# Tuning a nanobody against urease subunit gamma

The starting design is a 119-residue nanobody modelled against the helices and an adjoining strand of urease subunit gamma from Corynebacterium.

Target sequence: MDLTAREQEKLLLFTAAEVSRRRLARGLKLNVPEATALISEAVVEAARDGQTVAEAMETGTKVLGPEQVQDGVREMLDLIQVEATFPDGTKLVSVHDPIGQ

Starting nanobody: DVQLVESGGGLVQAGGSLRLSCAASGFTYILYYEYWGRQAPGKGREWVSGIIVGFTAIAYASSVKGRFTISRDNAKNTLYLQMNNLKPEDTALYYCARTPFSRPDLDYWGQGTQVTVSS

Here is the predicted structure of the unmutated complex.
């Protein structure tokens, strides 16, 4: 079965997140795109796991700490928005201040 | 040849709106980050908003959240920035840029489009 354009975009998100995860495992600090990808993929997976929007938002804030990102990244990333599919529909999840304190 | 061409800048009064476009060609990476940055006179570059390969995975800086909206038309390979409720401090040269995930040290960016917000 051919993937829709949207399904292909979700696979690219997963791939970007996997690249970012491997960099973390090597002890590297993440830049803005890498942190965005890893946090966004976690939110998408939380929705597929059956979490609520509120739970998925909280999950997004617990993915990365300040020590896992490059200097300045925590301050630059104020809001991440990602579309995620929950059991009751596709919704926009807004993760505010996604890098923990 | 990688080309990023911004358009849609101009002079607007405070409270007004503009829509910036960035048309891209020649880019061979399939896994990359697209973003808008800006540079005000006498200041360094400021990251504004970004999107990953046209997903709805979007990020905003605090100075623009709630006023600016980033979007992408995948068929046209074009990035947009809708700027609403513009303020004089938004006056800057606005650039679009792409960063491949395989080469995070490498940025491709255009010449920029000037946005001037009068009070």
């Amino acid at each position: 079965m051919d993937l829709t354009a949207r399904e292909q975009e979700k696979l690219l998100l997963f791939t970007a997140a996997e690249v970012s995860r491997r960099r973390l495992a090597r002890g590297l600090k993440l830049n803005v795109p890498e942190a965005t990808a890893l946090i966004s993929e976690a939110v998408v997976e939380a929705a597929r796991d059956g979490q609520t929007v509120a739970e998925a938002m909280e999950t997004g804030t617990k993915v990365l700490g300040p020590e896992q990102v490059q200097d300045g990244v925590r301050e630059m990333l104020d809001l991440i928005q990602v579309e995620a599919t929950f059991p009751d529909g596709t919704k926009l999840v807004s993760v505010h201040d996604p890098i923990g304190q | 040849d990688v080309q990023l061409v911004e358009s849609g800048g101009g002079l607007v009064q405070a409270g007004g709106s503009l829509r910036l476009s960035c048309a891209a060609s020649g880019f061979t990476y399939i896994l990359y980050y697209e973003y808008w940055g800006r540079q005000a006179p006498g200041k360094g570059r400021e990251w504004v908003s970004g999107i990953i390969v046209g997903f709805t995975a979007i990020a905003y800086a605090s100075s623009v959240k709630g006023r600016f909206t980033i979007s992408r038309d995948n068929a046209k390979n074009t990035l947009y920035l809708q700027m609403n409720n513009l303020k004089p401090e938004d006056t800057a040269l606005y650039y679009c840029a792409r960063t491949p995930f395989s080469r995070p040290d490498l940025d491709y960016w255009g010449q920029g489009t000037q946005v001037t917000v009068s009070s």

Every structure and outcome here is computed, not measured. Numbering runs sequentially along each chain, without an antibody scheme.

On the helices, binder L31 rests against target L12, T15 and A16, binder Y33 against target V32 and P33, and binder F101 against target A16, P33, E34 and A37. Along the strand, binder I58 and Y60 hydrogen-bond backbone to backbone with the target, and binder K65 forms a salt bridge with target D78.

## Trial 1: F101R+P104G

Q: Could you check whether F101R+P104G gives the target a stronger partner?

A: No, a far weaker one is predicted. Binder R101 keeps target A16 but loses P33, E34 and A37, while binder G104 lets go of target R23. Losing either the aromatic ring or proline's rigidity could be responsible.

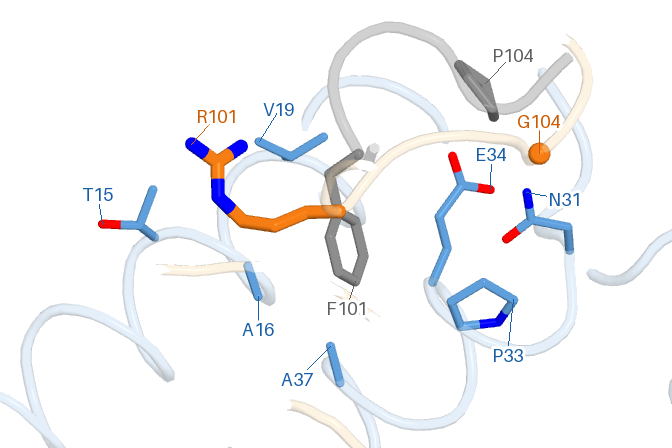
F101R+P104G near target A16, P33, E34 and A37, with old side chains gray, new ones orange and target residues blue. In every panel, a dashed line is a polar contact in that particular model; the discussion ignores those that don't recur across predictions.

## Trial 2: S102E

Q: Which direction does binding move with S102E?

A: Nowhere; predicted binding stays about flat. Like serine, the glutamate only grazes target R23, forming no salt bridge despite their opposite charges.

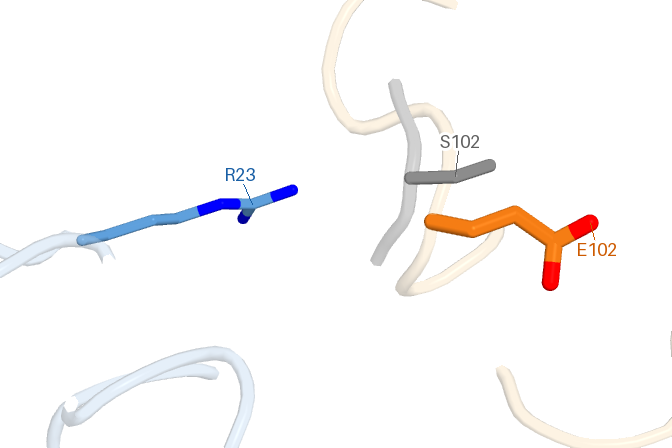
S102E beside target R23.

## Trial 3: I58T

Q: Would I58T help or hurt the interaction?

A: Neither, really, in the model. The bond to target Q81 runs through the backbone, which either residue can supply. The starting design remains the current lead.

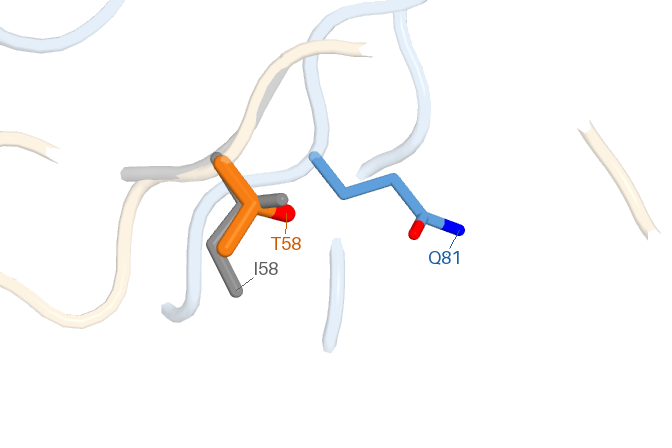
I58T beside target Q81.

## Trial 4: V53S+T56L+I58T

Q: Is V53S+T56L+I58T something I'd regret ordering?

A: No, it improves predicted binding, and all three replacements enter the current lead. Binder L56 still lies against target E83 and adds a backbone hydrogen bond to it, while binder S53 eases off target L12. Binder T58 retains target Q81. Longer strand pairing may explain the gain, though no replacement can take sole credit.

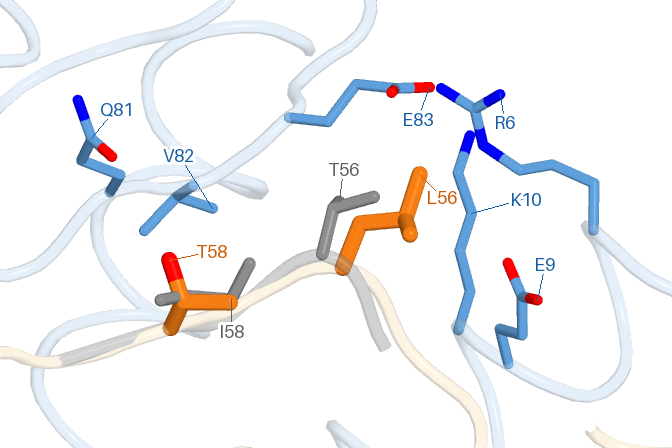
T56L+I58T near target E9, K10, Q81 and E83.

## Trial 5: E34D+S102E

Q: Could you help me understand how E34D+S102E affects recognition of the target?

A: Predicted recognition improves, and both replacements carry forward. Binder D34, like its predecessor, makes no lasting contact, and binder E102 only brushes target R23. Binder F101 gains contact with target E34. Since S102E alone is neutral earlier, an indirect effect of E34D or the pair seems plausible.

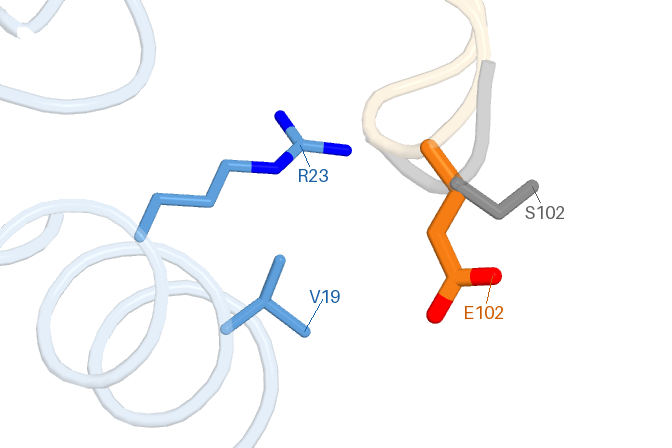
S102E near target V19 and R23.

## Trial 6: L31V+A59I

Q: Is L31V+A59I worth pursuing?

A: No, it is predicted to bind far worse. Binder V31 no longer reaches target T15 or A16. Binder I59 presses against target T36, L77 and I80, but binder W47 loses packing and binder Y60 loses its backbone bond to target D78. The added bulk may displace these neighbours.

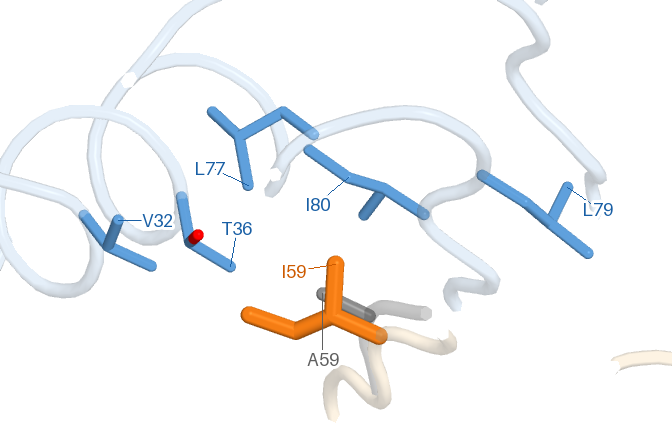
A59I among target T36, L77 and I80.

## Trial 7: L31V+F101W

Q: Does L31V+F101W make a stronger partner than the current lead?

A: No, a much weaker one in the model. Binder V31 again keeps only target L12. Binder W101 touches the same residues as phenylalanine, while binder Y33 loses target V32. The larger ring apparently cannot offset the lost packing.

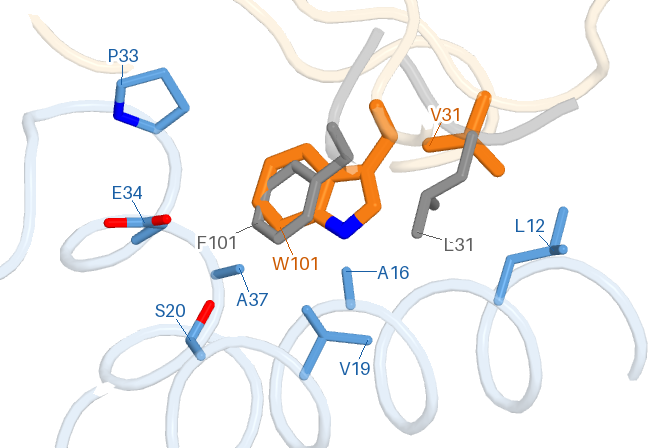
L31V+F101W near target L12, A16, P33 and A37.

## Trial 8: Y33L

Q: Which way does binding move with Y33L?

A: Sharply downward, by prediction. Binder L33 keeps target P33 but loses V32, suggesting that spanning both nonpolar residues takes the aromatic ring's reach.

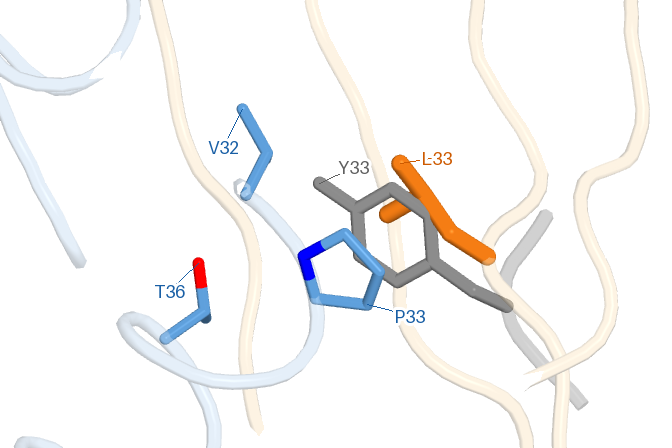
Y33L beside target V32, P33 and T36.

## Trial 9: I30V+F101W

Q: Would I30V+F101W help or hurt?

A: It hurts predicted binding. Binder position 30 still just skims target L12, binder W101 finds no new partners, and binder L31 loses target T15. The drop is milder than with L31V+F101W, hinting that shortening binder L31 costs more than shortening I30.

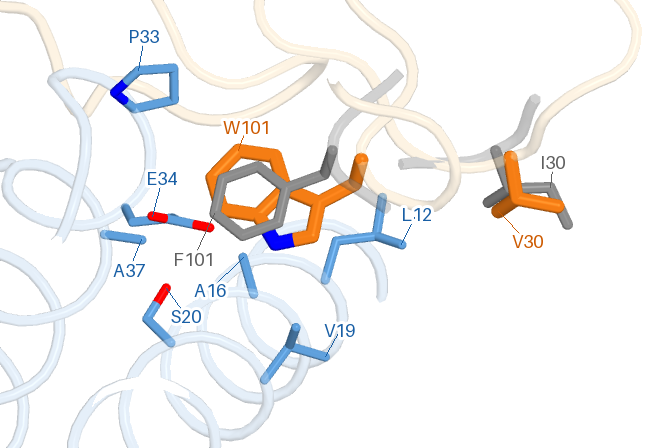
I30V+F101W near target L12, A16, P33 and A37.

## Trial 10: L31K+S53A+E102A

Q: Would I regret ordering L31K+S53A+E102A?

A: Probably; computed binding gets much worse. Binder K31 keeps target L12 and T15 but loses A16. Binder A53 meets target E9, and binder A102 gives up a faint contact with target R23. A charge on the largely nonpolar helix patch is a likely, but not isolated, cause.

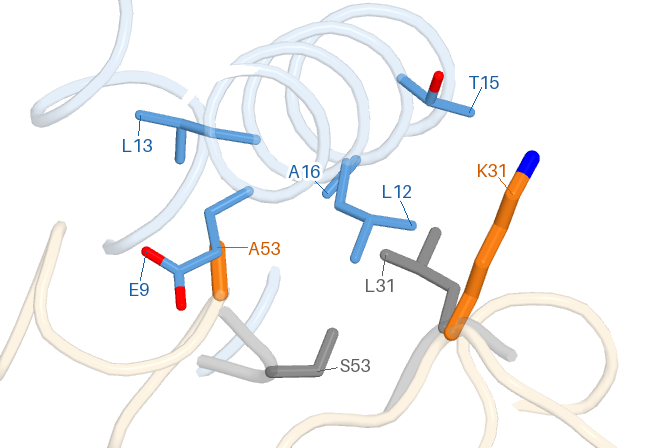
L31K+S53A near target E9, L12, T15 and A16.

## Trial 11: A57L

Q: What does A57L do to recognition?

A: Modelled recognition suffers badly. Alanine lightly touches target S40 and Q81; leucine presses on target S40 and V82, while binder Y60 loses its packing against target L79. Bulk here may disturb the paired strands.

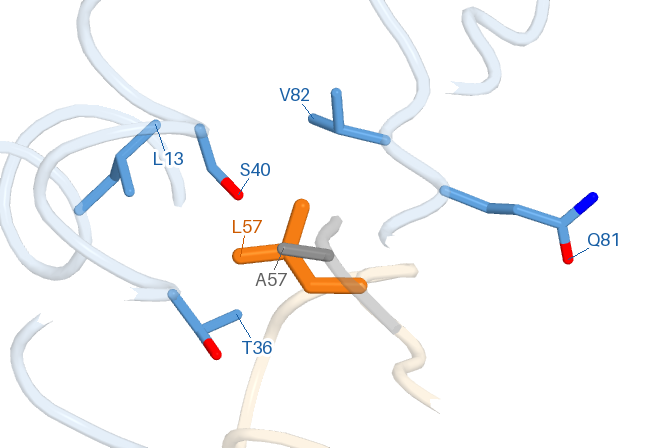
A57L near target S40, Q81 and V82.

## Trial 12: Y33L+G54Y+F101I

Q: Is Y33L+G54Y+F101I worth following up?

A: No, its predicted binding is far worse. Binder Y54 gains packing against target E9 and L12, but binder L33 loses target V32, and binder I101 trades target P33, E34 and A37 for V19. Y33L is damaging alone, so the others' effects remain unclear.

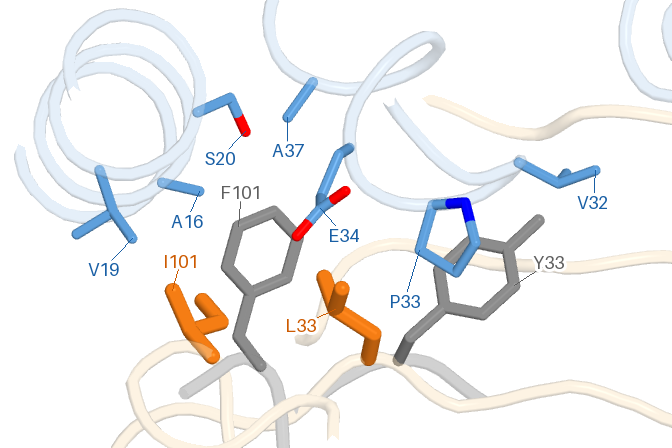
Y33L+F101I near target A16, V19, V32 and P33.

## Trial 13: F55G

Q: Could you check whether F55G gives the target a stronger partner?

A: Yes, a stronger one is predicted, and it becomes the current lead. By now binder F55 only grazes target R6 and E9, and glycine makes no lasting contact. Binder Y33 gains target T36, and binder T58 adds a hydrogen bond to target Q81's backbone. A smaller, more flexible residue may let the loop settle.

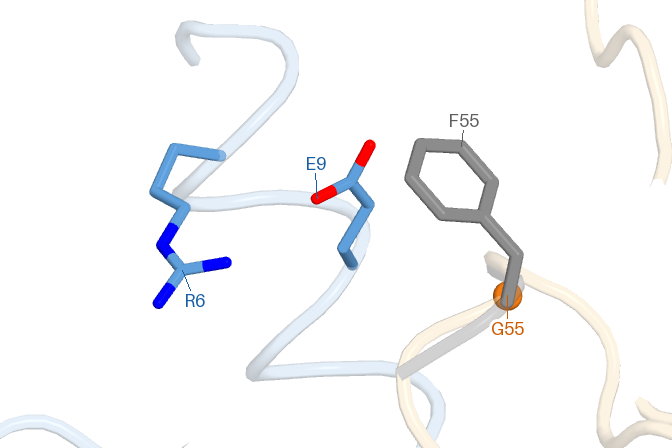
F55G near target R6 and E9.

## Trial 14: I30M+F101P

Q: Where does binding go with I30M+F101P?

A: Steeply downward in the model. Binder M30 stays marginal at target L12. Binder P101 merely brushes target V19, giving up the ring's packing and a backbone hydrogen bond to target R23. That loss probably dominates, although binder Y33 and A57 also shed contacts.

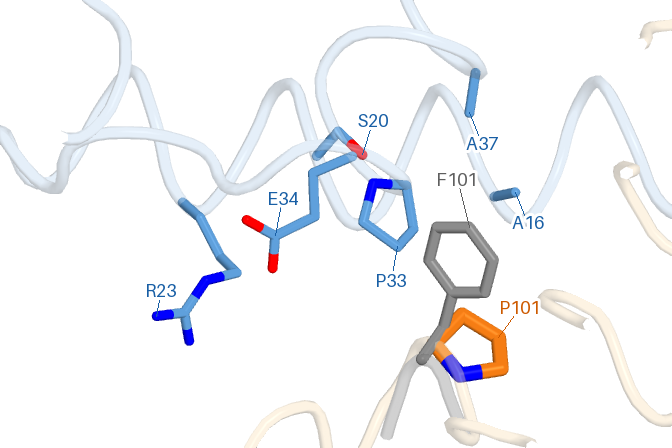
F101P near target A16, R23, P33 and A37.

## Trial 15: L56N+A57M

Q: Would L56N+A57M help or hurt the interaction?

A: It is predicted to hurt greatly. Binder N56 loses leucine's packing against target E9, K10, L13 and E83, along with the backbone bond. Binder M57 leaves target V82 and ends up near M76 and L79, suggesting that the nanobody shifts position.

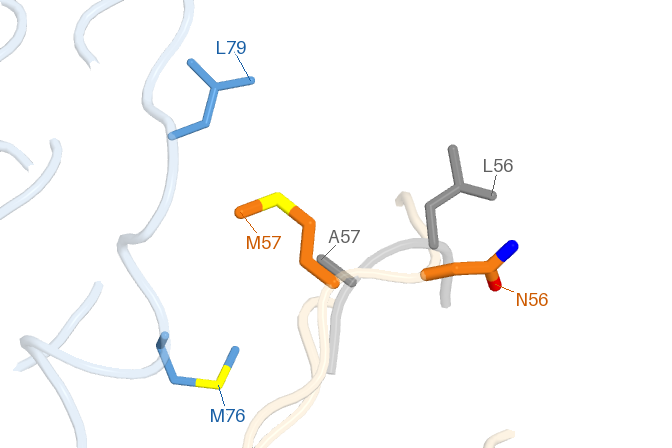
L56N+A57M near target M76 and L79, with the old binder laid onto the new pose.

## Trial 16: A59R

Q: Is A59R an order I'd regret?

A: Probably; expected binding falls a long way. Alanine makes only light contacts, whereas arginine lies against target M76 and L77 and hydrogen-bonds to M76's backbone. Binder S62 gains bonds to target D78, but binder Y33 loses target V32 and T36, and binder A57 loses target V82. The new bonds apparently cannot repay the disrupted packing.

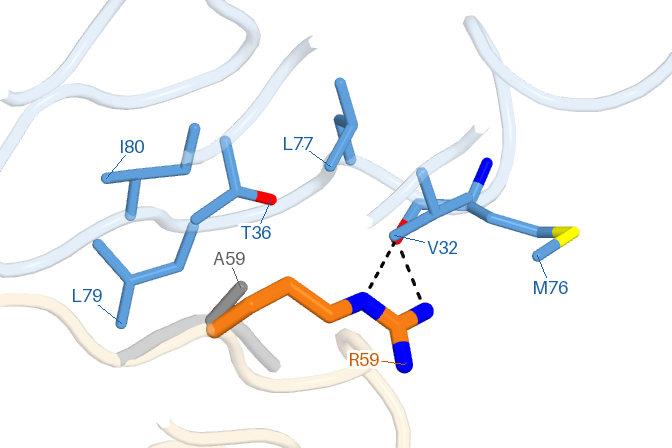
A59R near target V32, T36, M76 and L77.

## What this target wants

The best design carries E34D+V53S+F55G+T56L+I58T+S102E. Its interface is confidently modelled, and its predicted binding is far better than the start's.

Final nanobody: DVQLVESGGGLVQAGGSLRLSCAASGFTYILYYDYWGRQAPGKGREWVSGIISGGLATAYASSVKGRFTISRDNAKNTLYLQMNNLKPEDTALYYCARTPFERPDLDYWGQGTQVTVSS

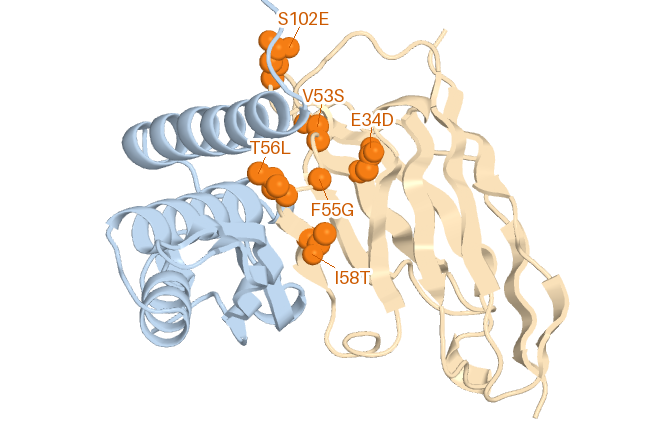
The final complex, with the target pale blue, the binder pale orange and side chains that differ from the start as orange spheres.

Against the target's helices, the predictions favor leucine at binder position 31, tyrosine at 33 and phenylalanine at 101, although only position 33 is tested alone. Along the strand, they favor backbone pairing through binder L56, T58 and Y60, with leucine adding packing and threonine a hydrogen bond. Binder W47, I52 and K65 also contribute contacts but are never varied.

The predictions also favor small residues around that pairing: glycine at binder position 55 and alanine at 57 and 59. They disfavor replacing those alanines with bulky side chains, even ones that add contacts, and giving up the nonpolar packing on the helices.